# Design review: an antibody Fv against a DUF306 domain-containing protein

The starting design was an antibody Fv whose heavy chain (HC) and light chain (LC) met over a loop of the target, a DUF306 domain-containing protein from *Cereibacter changlensis*. All structures and binding outcomes here were predictions from modelled interfaces, not measurements.

Target sequence: MTGMPYPKSVSVIRGEERLTGCGGDPLSLLQGDWQVTRLEGMPSSGLTLEVAGDRLAGRSACNRYTTALTLTGETLTVAAPAATRMACPAAAMQTEAAFSALLGRVSGFDLGSDGALLLLGEGKELLRATR

Starting design: VH: QVQLQETGGGLVQPGGSMKISCVTSGFTFSDYNMSWVRQSPGKGLEWVAEILIKELDYTTYYAPSVKGRFTVSRDDSQNMVYLQMNNLRAEDTGIYYCAQGSETGLYIDYWGQGTTVTVSS VL: DIVLTQTPLTLPVSPGQRATISCRASQSSPWFGRYTLNWYQQKPGQPPKLLVHAATTLASGVPARFSGSGSGTDFTLTIHPVEPEDFATYYCQQLYLGFLTFGGGTKLEIK

A model of the two together, with the target as the first chain:
């Protein structure tokens, strides 16, 4: 029904996993290298999400960052990252600040019909990315 | 059980060089940024240098007062951080603390006992 | 460059009273929705010890009589009630871009 990875259909595929009770490992849907295209509906550039296992890293404007993802039930949490701290041009610094504040608000994710990654929080799309 | 132990301090003449070291234990060293902070007698704290983790390309930062003269480095296989100090000046005199950054690197979590560097003729 | 100005330089108080130490930063430095303003305590002959990070978060094992507050460029460390073991020097510190900057320190002394 919705684009959420699991919760609507109860019946379950039995893979080797079945694992979390939802019919798969939802972190597997996040894997790969994503380019952030929107922050709270506004177009953006210079931001990436590089997901490998439970690690999230990438570029935040002119800086690099690394952090951890935790999925507990259907709740996705992004830990506060470690990052480089170069001075960027003023517009890029504003983009970096918005992105960093947004990551702390993430509570879930979804995939759009076009394969876009949506990071969700507060009942809405916070960020959209493509690969 | 976090332990940080600085060594290598002592007396050195102006213009001289010295390398100080910090051996660590009780934590996964490679996960944490490391800093050197100094304190001159009866004065406040002055941050000197920082080296970030491998995932952040071992990026280094230096206070303006030491940039170009001091080099911070680390050896993750030995759980050690180093400070090479060249062209030393009297104002470099002080206690040098090895300091472990927090997981985010936004604050210092643990400090060593310090090693004293005295630059005097 | 960032400048952290601590006031007062010396603060005489009696045990049981409230101590208030100010730190003013020349630049605001929020990071991931948190301020990068931290407080450290240093007793004679000892290394500094973390008390507060992110302006308001007490470090593990720090007694509740310590509290941090403030936002933007103006921050405060409060000790209430002051205990005999609290007489020490207190430093604020900010991380801004690639630099860590300490304030000049405030020595808390017995009145």
């Amino acid at each position: 029904m919705t684009g959420m990875p699991y919760p609507k259909s109860v019946s379950v595929i039995r893979g080797e996993e079945r694992l979390t009770g939802c019919g798969g490992d939802p972190l597997s849907l996040l894997q790969g290298d994503w380019q952030v295209t929107r922050l709270e509906g506004m177009p953006s550039s210079g931001l990436t999400l590089e997901v490998a296992g439970d690690r999230l890293a990438g570029r935040s404007a002119c800086n690099r960052y690394t952090t951890a993802l935790t999925l507990t039930g259907e709740t996705l949490t992004v830990a506060a990252p470690a990052a480089t701290r170069m001075a960027c041009p003023a517009a890029a610094m504003q983009t970096e600040a918005a992105f960093s504040a947004l990551l702390g608000r993430v509570s879930g994710f979804d995939l759009g019909s076009d394969g876009a990654l949506l990071l969700l929080g507060e009942g809405k799309e916070l960020l959209r990315a493509t690969r | 059980q976090v332990q940080l132990q600085e060594t290598g301090g002592g007396l050195v003449q102006p213009g001289g060089s010295m390398k100080i070291s910090c051996v660590t234990s009780g934590f996964t060293f490679s996960d944490y940024n490391m800093s050197w902070v100094r304190q001159s007698p009866g004065k406040g704290l002055e941050w000197v240098a920082e080296i970030l983790i491998k995932e952040l390309d071992y990026t280094t930062y230096y206070a303006p007062s030491v940039k170009g003269r001091f080099t911070v480095s680390r050896d993750d296989s030995q759980n050690m951080v180093y400070l090479q100090m060249n062209n030393l000046r009297a104002e470099d005199t002080g206690i040098y603390y090895c300091a472990q950054g927090s997981e985010t690197g936004l604050y210092i979590d643990y400090w060593g006992q310090g090693t004293t560097v005295t630059v005097s003729s | 460059d960032i400048v952290l100005t601590q006031t007062p330089l010396t603060l005489p108080v009696s045990p049981g009273q409230r101590a208030t130490i100010s730190c003013r930063a020349s630049q605001s430095s929020p990071w991931f929705g948190r301020y990068t303003l931290n407080w450290y305590q240093q007793k004679p002959g000892q290394p500094p010890k973390l008390l507060v990070h992110a302006a308001t978060t007490l470090a593990s094992g720090v007694p509740a009589r310590f509290s941090g507050s403030g936002s933007g460029t103006d921050f405060t460390l409060t000790i209430h009630p002051v205990e005999p073991e609290d007489f020490a020097t207190y430093y604020c510190q900010q991380l801004y871009l690639g630099f860590l900057t300490f304030g000049g320190g405030t020595k808390l002394e017995i009145k």

Numbering is sequential along each chain, and residues without an HC or LC label belong to the target.

Target Arg85 sat at the centre of the site. It formed a salt bridge with HC Glu50, lay against LC Leu95, and made hydrogen bonds with HC Tyr61 and the backbones of LC Leu97 and LC Gly98. On one side, CDR-H2 covered Thr84 and the neighbouring strand, Arg64 to Thr66. On the other, CDR-L1 reached the helical residues Glu96 and Ser100, while CDR-H3 touched Ala80.

## Trial 1: HC Leu52Val, HC Glu55Gln, LC Leu95Ala and LC Leu97Phe

This variant ranked far lower than the start and was dropped. HC Leu52 had rested on Thr84, LC Leu95 on Arg85, and LC Leu97 on Ala87 and Met93, while HC Glu55 only grazed the strand. No reliable pose emerged. Shrinking two leucines and enlarging another may have spoiled the fit around the loop, but no single mutation could be blamed.

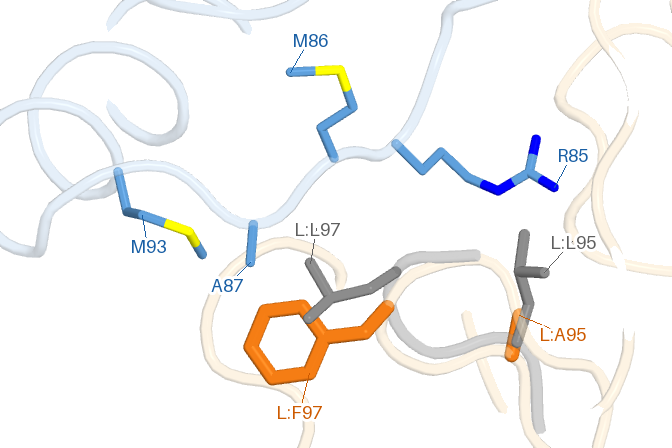
LC Leu97Phe and LC Leu95Ala are overlaid on the earlier pose, with old side chains gray, new ones orange, and target Arg85, Met86, Ala87 and Met93 blue. Dashes in these pictures mark polar contacts in a single prediction; the description keeps to bonds found in a majority of the models.

## Trial 2: LC Phe32Gly

Predicted binding was greatly reduced, and the starting design remained the current lead. The CDR-L1 phenylalanine had lain against Pro81 and Ser100, and without it the Fv could not be placed with confidence. In this background, the loop probably depended on the ring for contact or shape.

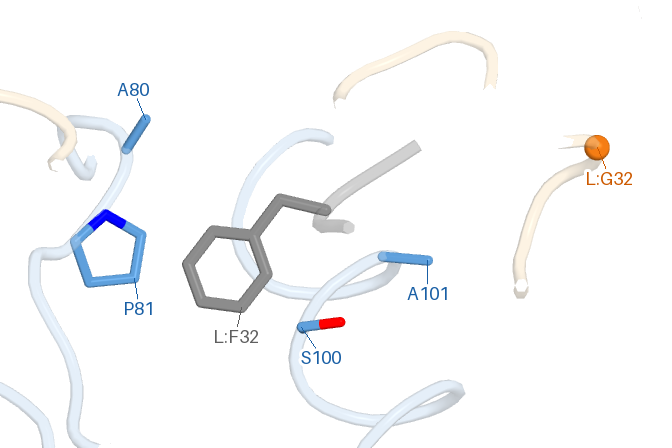
LC Phe32Gly is overlaid on the earlier pose beside target Pro81 and Ser100.

## Trial 3: HC Asp109Gln, LC Pro30Ile, LC Trp31Tyr and LC Leu97Ile

The calculation favored this set, which became the current lead. LC Trp31 had covered Ala83 and Glu96, whereas the smaller tyrosine lay against Arg85. In CDR-L3, LC Ile97 kept the backbone hydrogen bond to Arg85 and the contact with Ala87, but traded Met93 for Met86. The other two positions made no lasting contact before or after. A closer fit to the central loop was a plausible cause, though no mutation was tested alone.

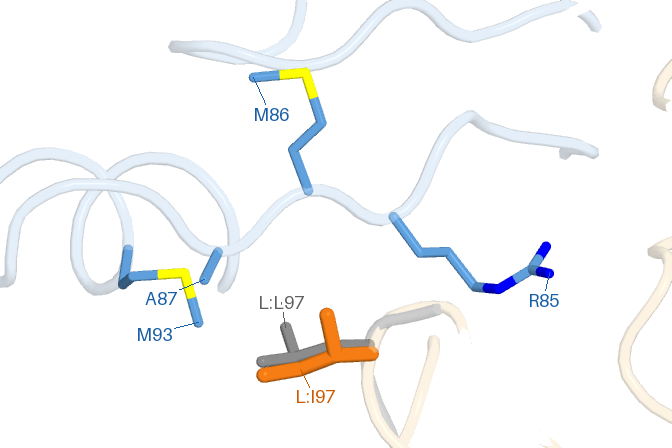
LC Leu97Ile is shown with target Arg85, Met86, Ala87 and Met93.

## Trial 4: HC Glu55Leu

Predicted binding was essentially unchanged, so the glutamate stayed. Both side chains leaned on Thr66 from CDR-H2, suggesting that this contact did not depend on charge.

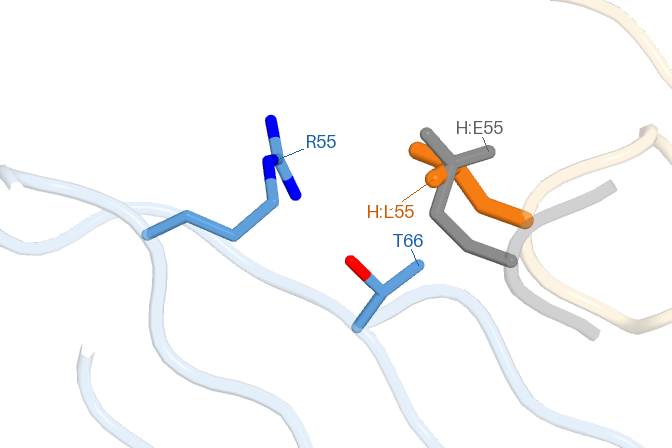
HC Glu55Leu appears beside target Arg55 and Thr66.

## Trial 5: LC Tyr31Arg and LC Arg34His

This CDR-L1 pair ranked about level with the current lead and was not kept. LC Arg31 still touched Arg85 and added a salt bridge to Glu96, while LC His34 lost a faint contact with Ala80. The cost of stripping water from the charges, or of placing two arginines together, may have offset the bridge.

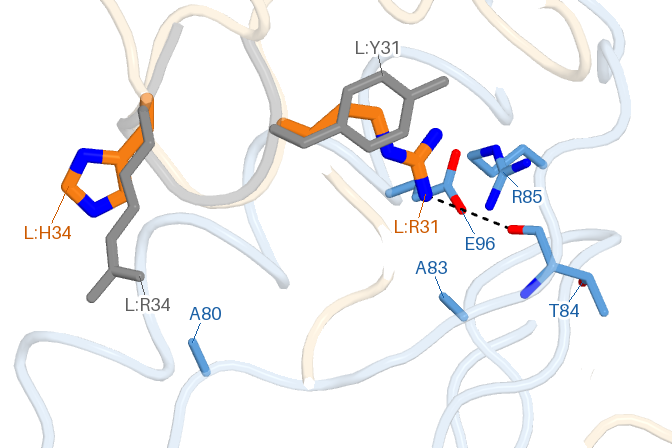
LC Tyr31Arg and LC Arg34His are shown with target Ala80, Arg85 and Glu96.

## Trial 6: HC Asn33Phe and LC Leu100Ile

The variant was predicted to bind more tightly, and both mutations were carried forward. In CDR-H1, the asparagine had only brushed Arg85, whereas phenylalanine settled on Ala82, whose methyl group suits a nonpolar partner. LC position 100 made no stable contact in either form. The ring was therefore the likelier contributor, although the pair was not separated.

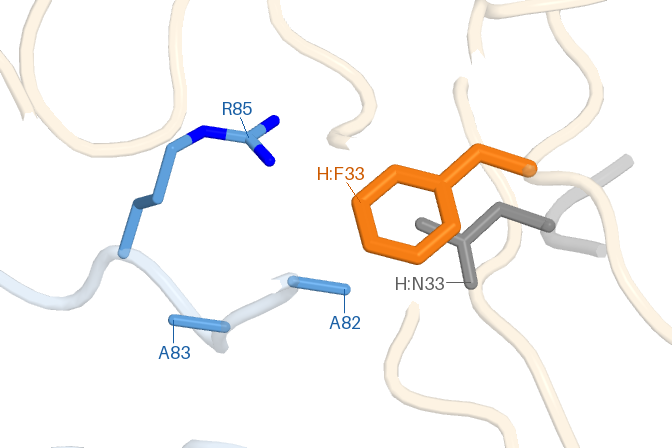
HC Asn33Phe is shown near target Ala82, Ala83 and Arg85.

## Trial 7: HC Phe33Trp

By the model, tryptophan made the Fv far less likely to bind, and it was rejected. It kept the Ala82 contact and added Ala83, so the contacts alone did not explain the drop. The larger ring may have crowded the loop.

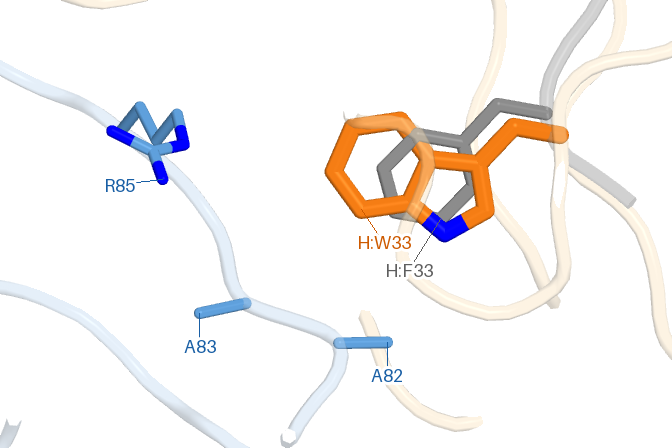
HC Phe33Trp appears with target Ala82, Ala83 and Arg85.

## Trial 8: HC Glu50Tyr and HC Glu103Gln

The calculation strongly disfavored this pair, leaving the current lead in place. HC Glu50 had supplied the salt bridge to Arg85, while HC Glu103 in CDR-H3 merely skimmed Ala82. The variant had no dependable pose. Replacing the arginine's charge partner with a bulky neutral ring was the more probable cause, though it was not isolated.

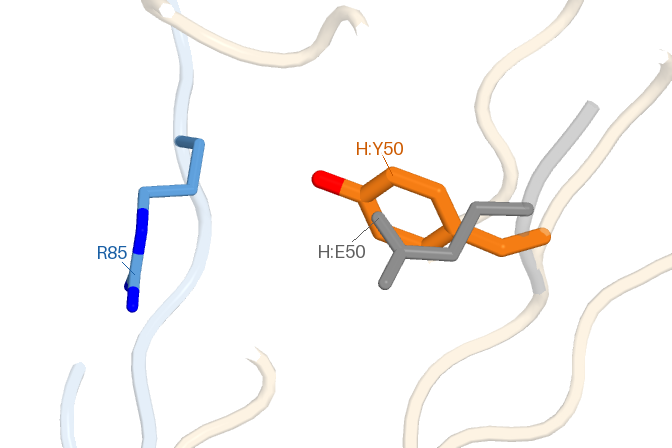
HC Glu50Tyr is shown with target Arg85.

## Trial 9: LC Arg34Lys

Lysine made no appreciable difference to predicted binding and was not adopted. It kept the positive charge but lost arginine's glancing contact with Ala80, which apparently mattered little.

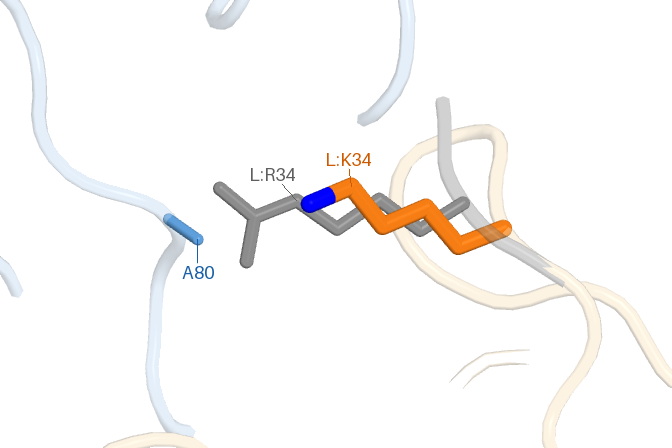
LC Arg34Lys is drawn with target Ala80.

## Trial 10: HC Phe33Tyr

The tyrosine variant was predicted to bind more weakly, so phenylalanine stayed. The ring still rested on Ala82 and gained a hydrogen bond to the Ala83 backbone. That bond may not have repaid the cost of burying a hydroxyl, and, as with tryptophan, space may have been short.

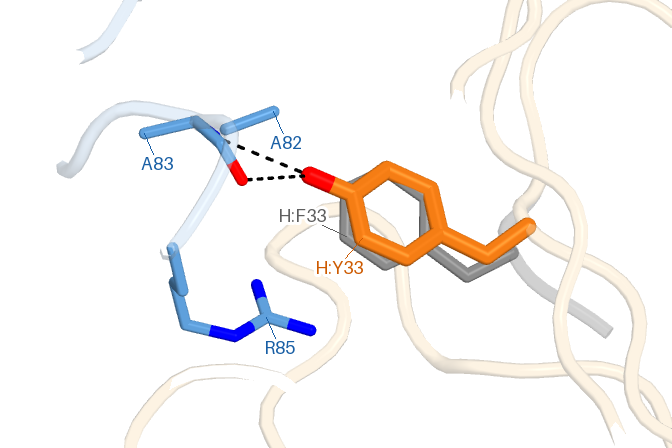
HC Phe33Tyr is shown beside target Ala82, Ala83 and Arg85.

## Trial 11: HC Thr104Pro and LC Phe32Leu

This pair ranked lower and was discarded. In CDR-H3, threonine had sat against Ala80 and Pro81, but proline only grazed that stretch. LC Leu32 still touched Pro81 and Ser100, yet lost the Leu103 contact and the backbone hydrogen bond to Ser100 that phenylalanine made in the current lead. Either loss could have accounted for the result.

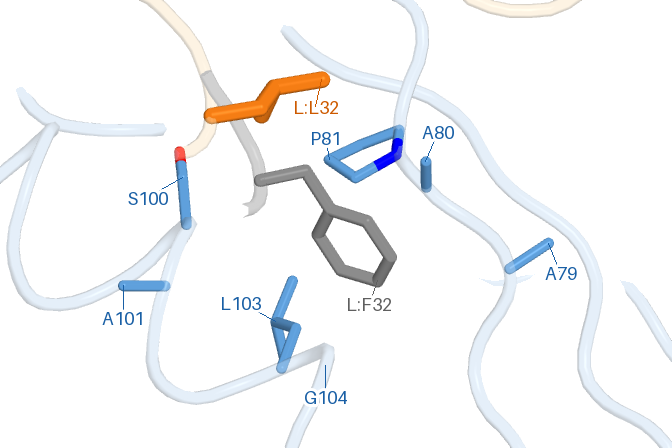
LC Phe32Leu is shown with target Pro81, Ser100 and Leu103.

## Trial 12: HC Leu56Thr

Predicted binding fell sharply, and leucine was retained. From CDR-H2 it had spanned both the strand at Arg64 to Thr66 and the loop at Ala82 to Thr84. The shorter, more polar threonine reached only Ala83 and Thr84, suggesting that bridging strand and loop was important.

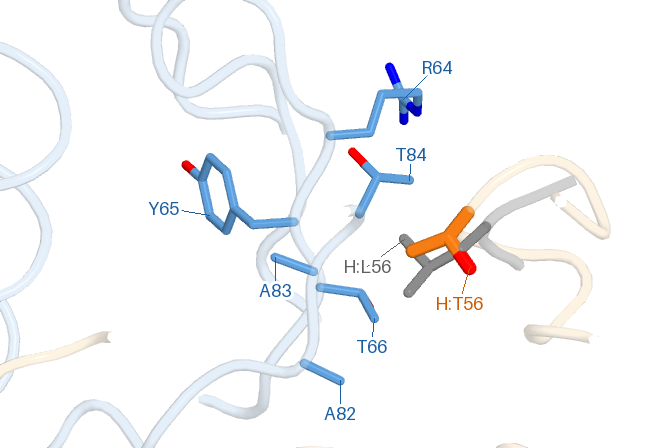
HC Leu56Thr appears with target Arg64 to Thr66 and Ala82 to Thr84.

## Trial 13: LC Phe32Leu

On its own, this mutation left predicted binding about the same and was not kept. Leucine again held Pro81 and Ser100 while giving up Leu103 and the hydrogen bond. The decline in trial 11 thus pointed to HC Thr104Pro, alone or in combination.

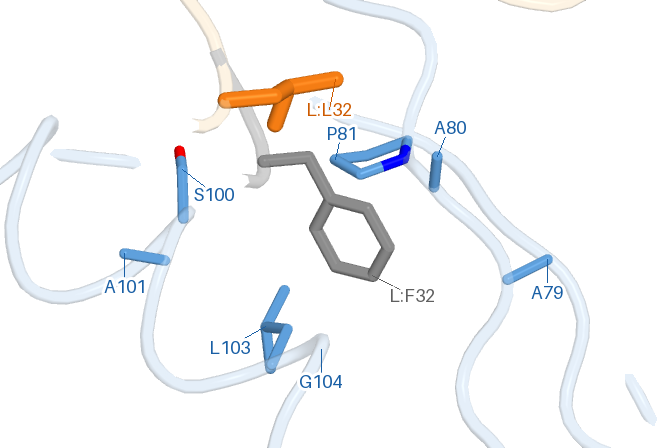
LC Phe32Leu is drawn beside target Pro81, Ser100 and Leu103.

## Trial 14: HC Leu52Arg, HC Thr59Lys, LC Phe32Lys and LC Gly33His

The model rated this variant much less likely to bind, and it was dropped. HC Leu52 and LC Phe32 had made nonpolar contacts on either side of the site, while HC Thr59 and LC Gly33 lightly touched Thr84 and Ala101, respectively. No convincing pose remained. Added bulk and positive charge may have suited the arginine-bearing site poorly, but the individual effects were unresolved.

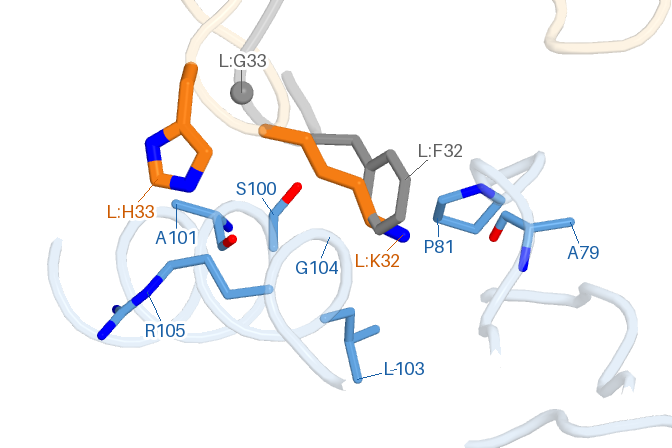
LC Phe32Lys and LC Gly33His are overlaid on the earlier pose near target Pro81, Ser100, Ala101 and Arg105.

## Trial 15: HC Phe33Gly, HC Leu56Phe, LC Phe32Ile and LC Gly98Asp

Predicted binding was reduced, and none of these was carried forward. HC Gly33 lost Ala82, and LC Ile32 lost Leu103 and the bond to Ser100. LC Asp98 gave up glycine's backbone hydrogen bond with Arg85, while neighbouring LC Ile97 left Met86. In contrast, HC Phe56 kept leucine's contacts and added a backbone hydrogen bond to Arg64, which also gained a salt bridge from HC Asp57. The losses apparently outweighed these gains at the strand.

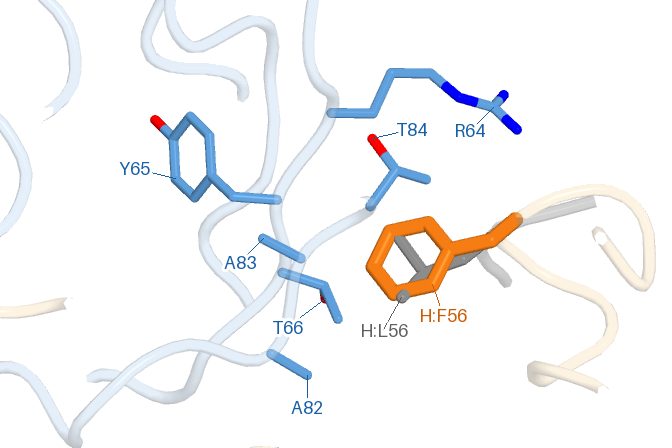
HC Leu56Phe is shown with target Arg64 to Thr66 and Ala82 to Thr84.

## Trial 16: LC Phe32Gly

This time the glycine variant ranked higher and became the current lead. It gave up the ring's contacts with Pro81, Ser100 and Leu103 but kept the backbone hydrogen bond to Ser100, and LC Tyr31 now lay against Ser100 too. Unlike in trial 2, the background carried the mutations from trials 3 and 6, including LC Ile30 and LC Tyr31. Glycine may have let this altered CDR-L1 settle closer, with tyrosine standing in for the missing ring.

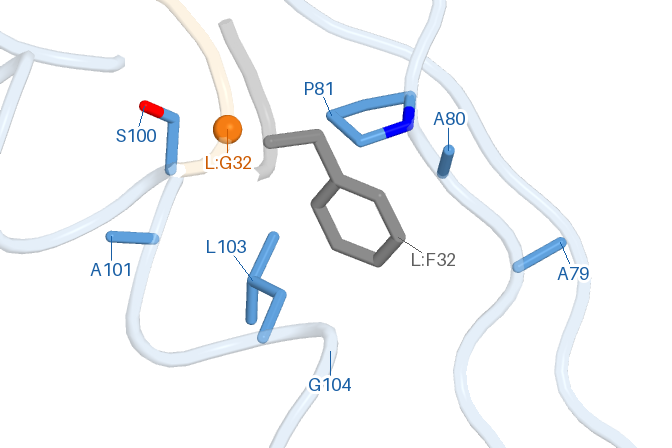
LC Phe32Gly appears with target Pro81, Ser100 and Leu103.

## Trial 17: HC Phe33Val, HC Leu52Val, LC Gly32Ala and LC Ile97Val

This variant was predicted to bind far more weakly and was rejected. The HC valines lost Ala82 and Thr84, and LC Val97 kept Ala87 but not Met86 or Met93. LC Ala32 lost the hydrogen bond and only brushed Ser100 and Ala101. The pose shifted, plausibly because several supporting side chains were shortened at once.

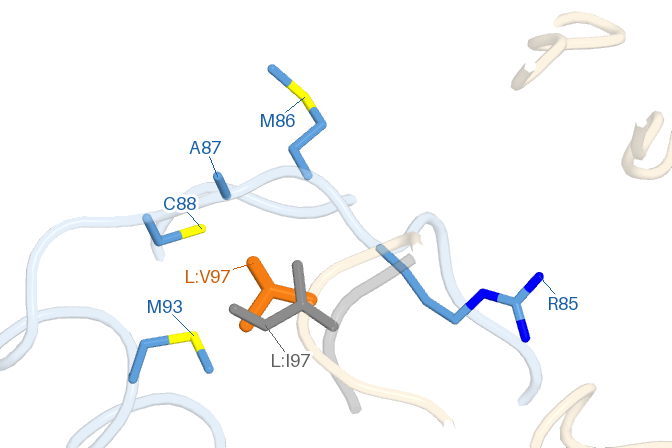
LC Ile97Val is shown with target Met86, Ala87 and Met93.

## The final design and what the predictions favor

The design from trial 16 was the overall best and ranked far higher than the start. It carried HC Asn33Phe, HC Asp109Gln, LC Pro30Ile, LC Trp31Tyr, LC Phe32Gly, LC Leu97Ile and LC Leu100Ile.

Final design: VH: QVQLQETGGGLVQPGGSMKISCVTSGFTFSDYFMSWVRQSPGKGLEWVAEILIKELDYTTYYAPSVKGRFTVSRDDSQNMVYLQMNNLRAEDTGIYYCAQGSETGLYIQYWGQGTTVTVSS VL: DIVLTQTPLTLPVSPGQRATISCRASQSSIYGGRYTLNWYQQKPGQPPKLLVHAATTLASGVPARFSGSGSGTDFTLTIHPVEPEDFATYYCQQLYIGFITFGGGTKLEIK

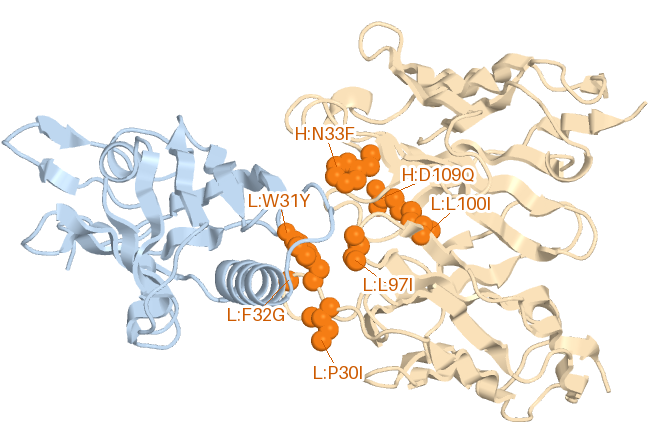
The final complex is shown with the target pale blue, the binder pale orange, and side chains that differ from the start as orange spheres.

The predictions favored a binder that held Arg85 with an acid at HC Glu50, backbone hydrogen bonds involving HC Tyr61 and LC Gly98, and nonpolar support from LC Leu95. Around that centre they favored hydrophobic side chains with enough reach: HC Leu56 across strand and loop, HC Leu52 on Thr84, and LC Ile97 on Met86, Ala87 and Met93. HC Phe33 suited Ala82 better than tyrosine or tryptophan did. Of these positions, only HC 33 and HC 56 were tested by single mutations.

At the helix, the preferred arrangement was LC Tyr31 against Pro81 and Ser100, followed by LC Gly32, a glycine that was strongly disfavored in the starting background. HC 55 and LC 34 tolerated the changes tried. The predictions argued against shortening the central hydrophobic side chains, removing the acid beside Arg85, placing proline at HC 104, or adding several positive charges together.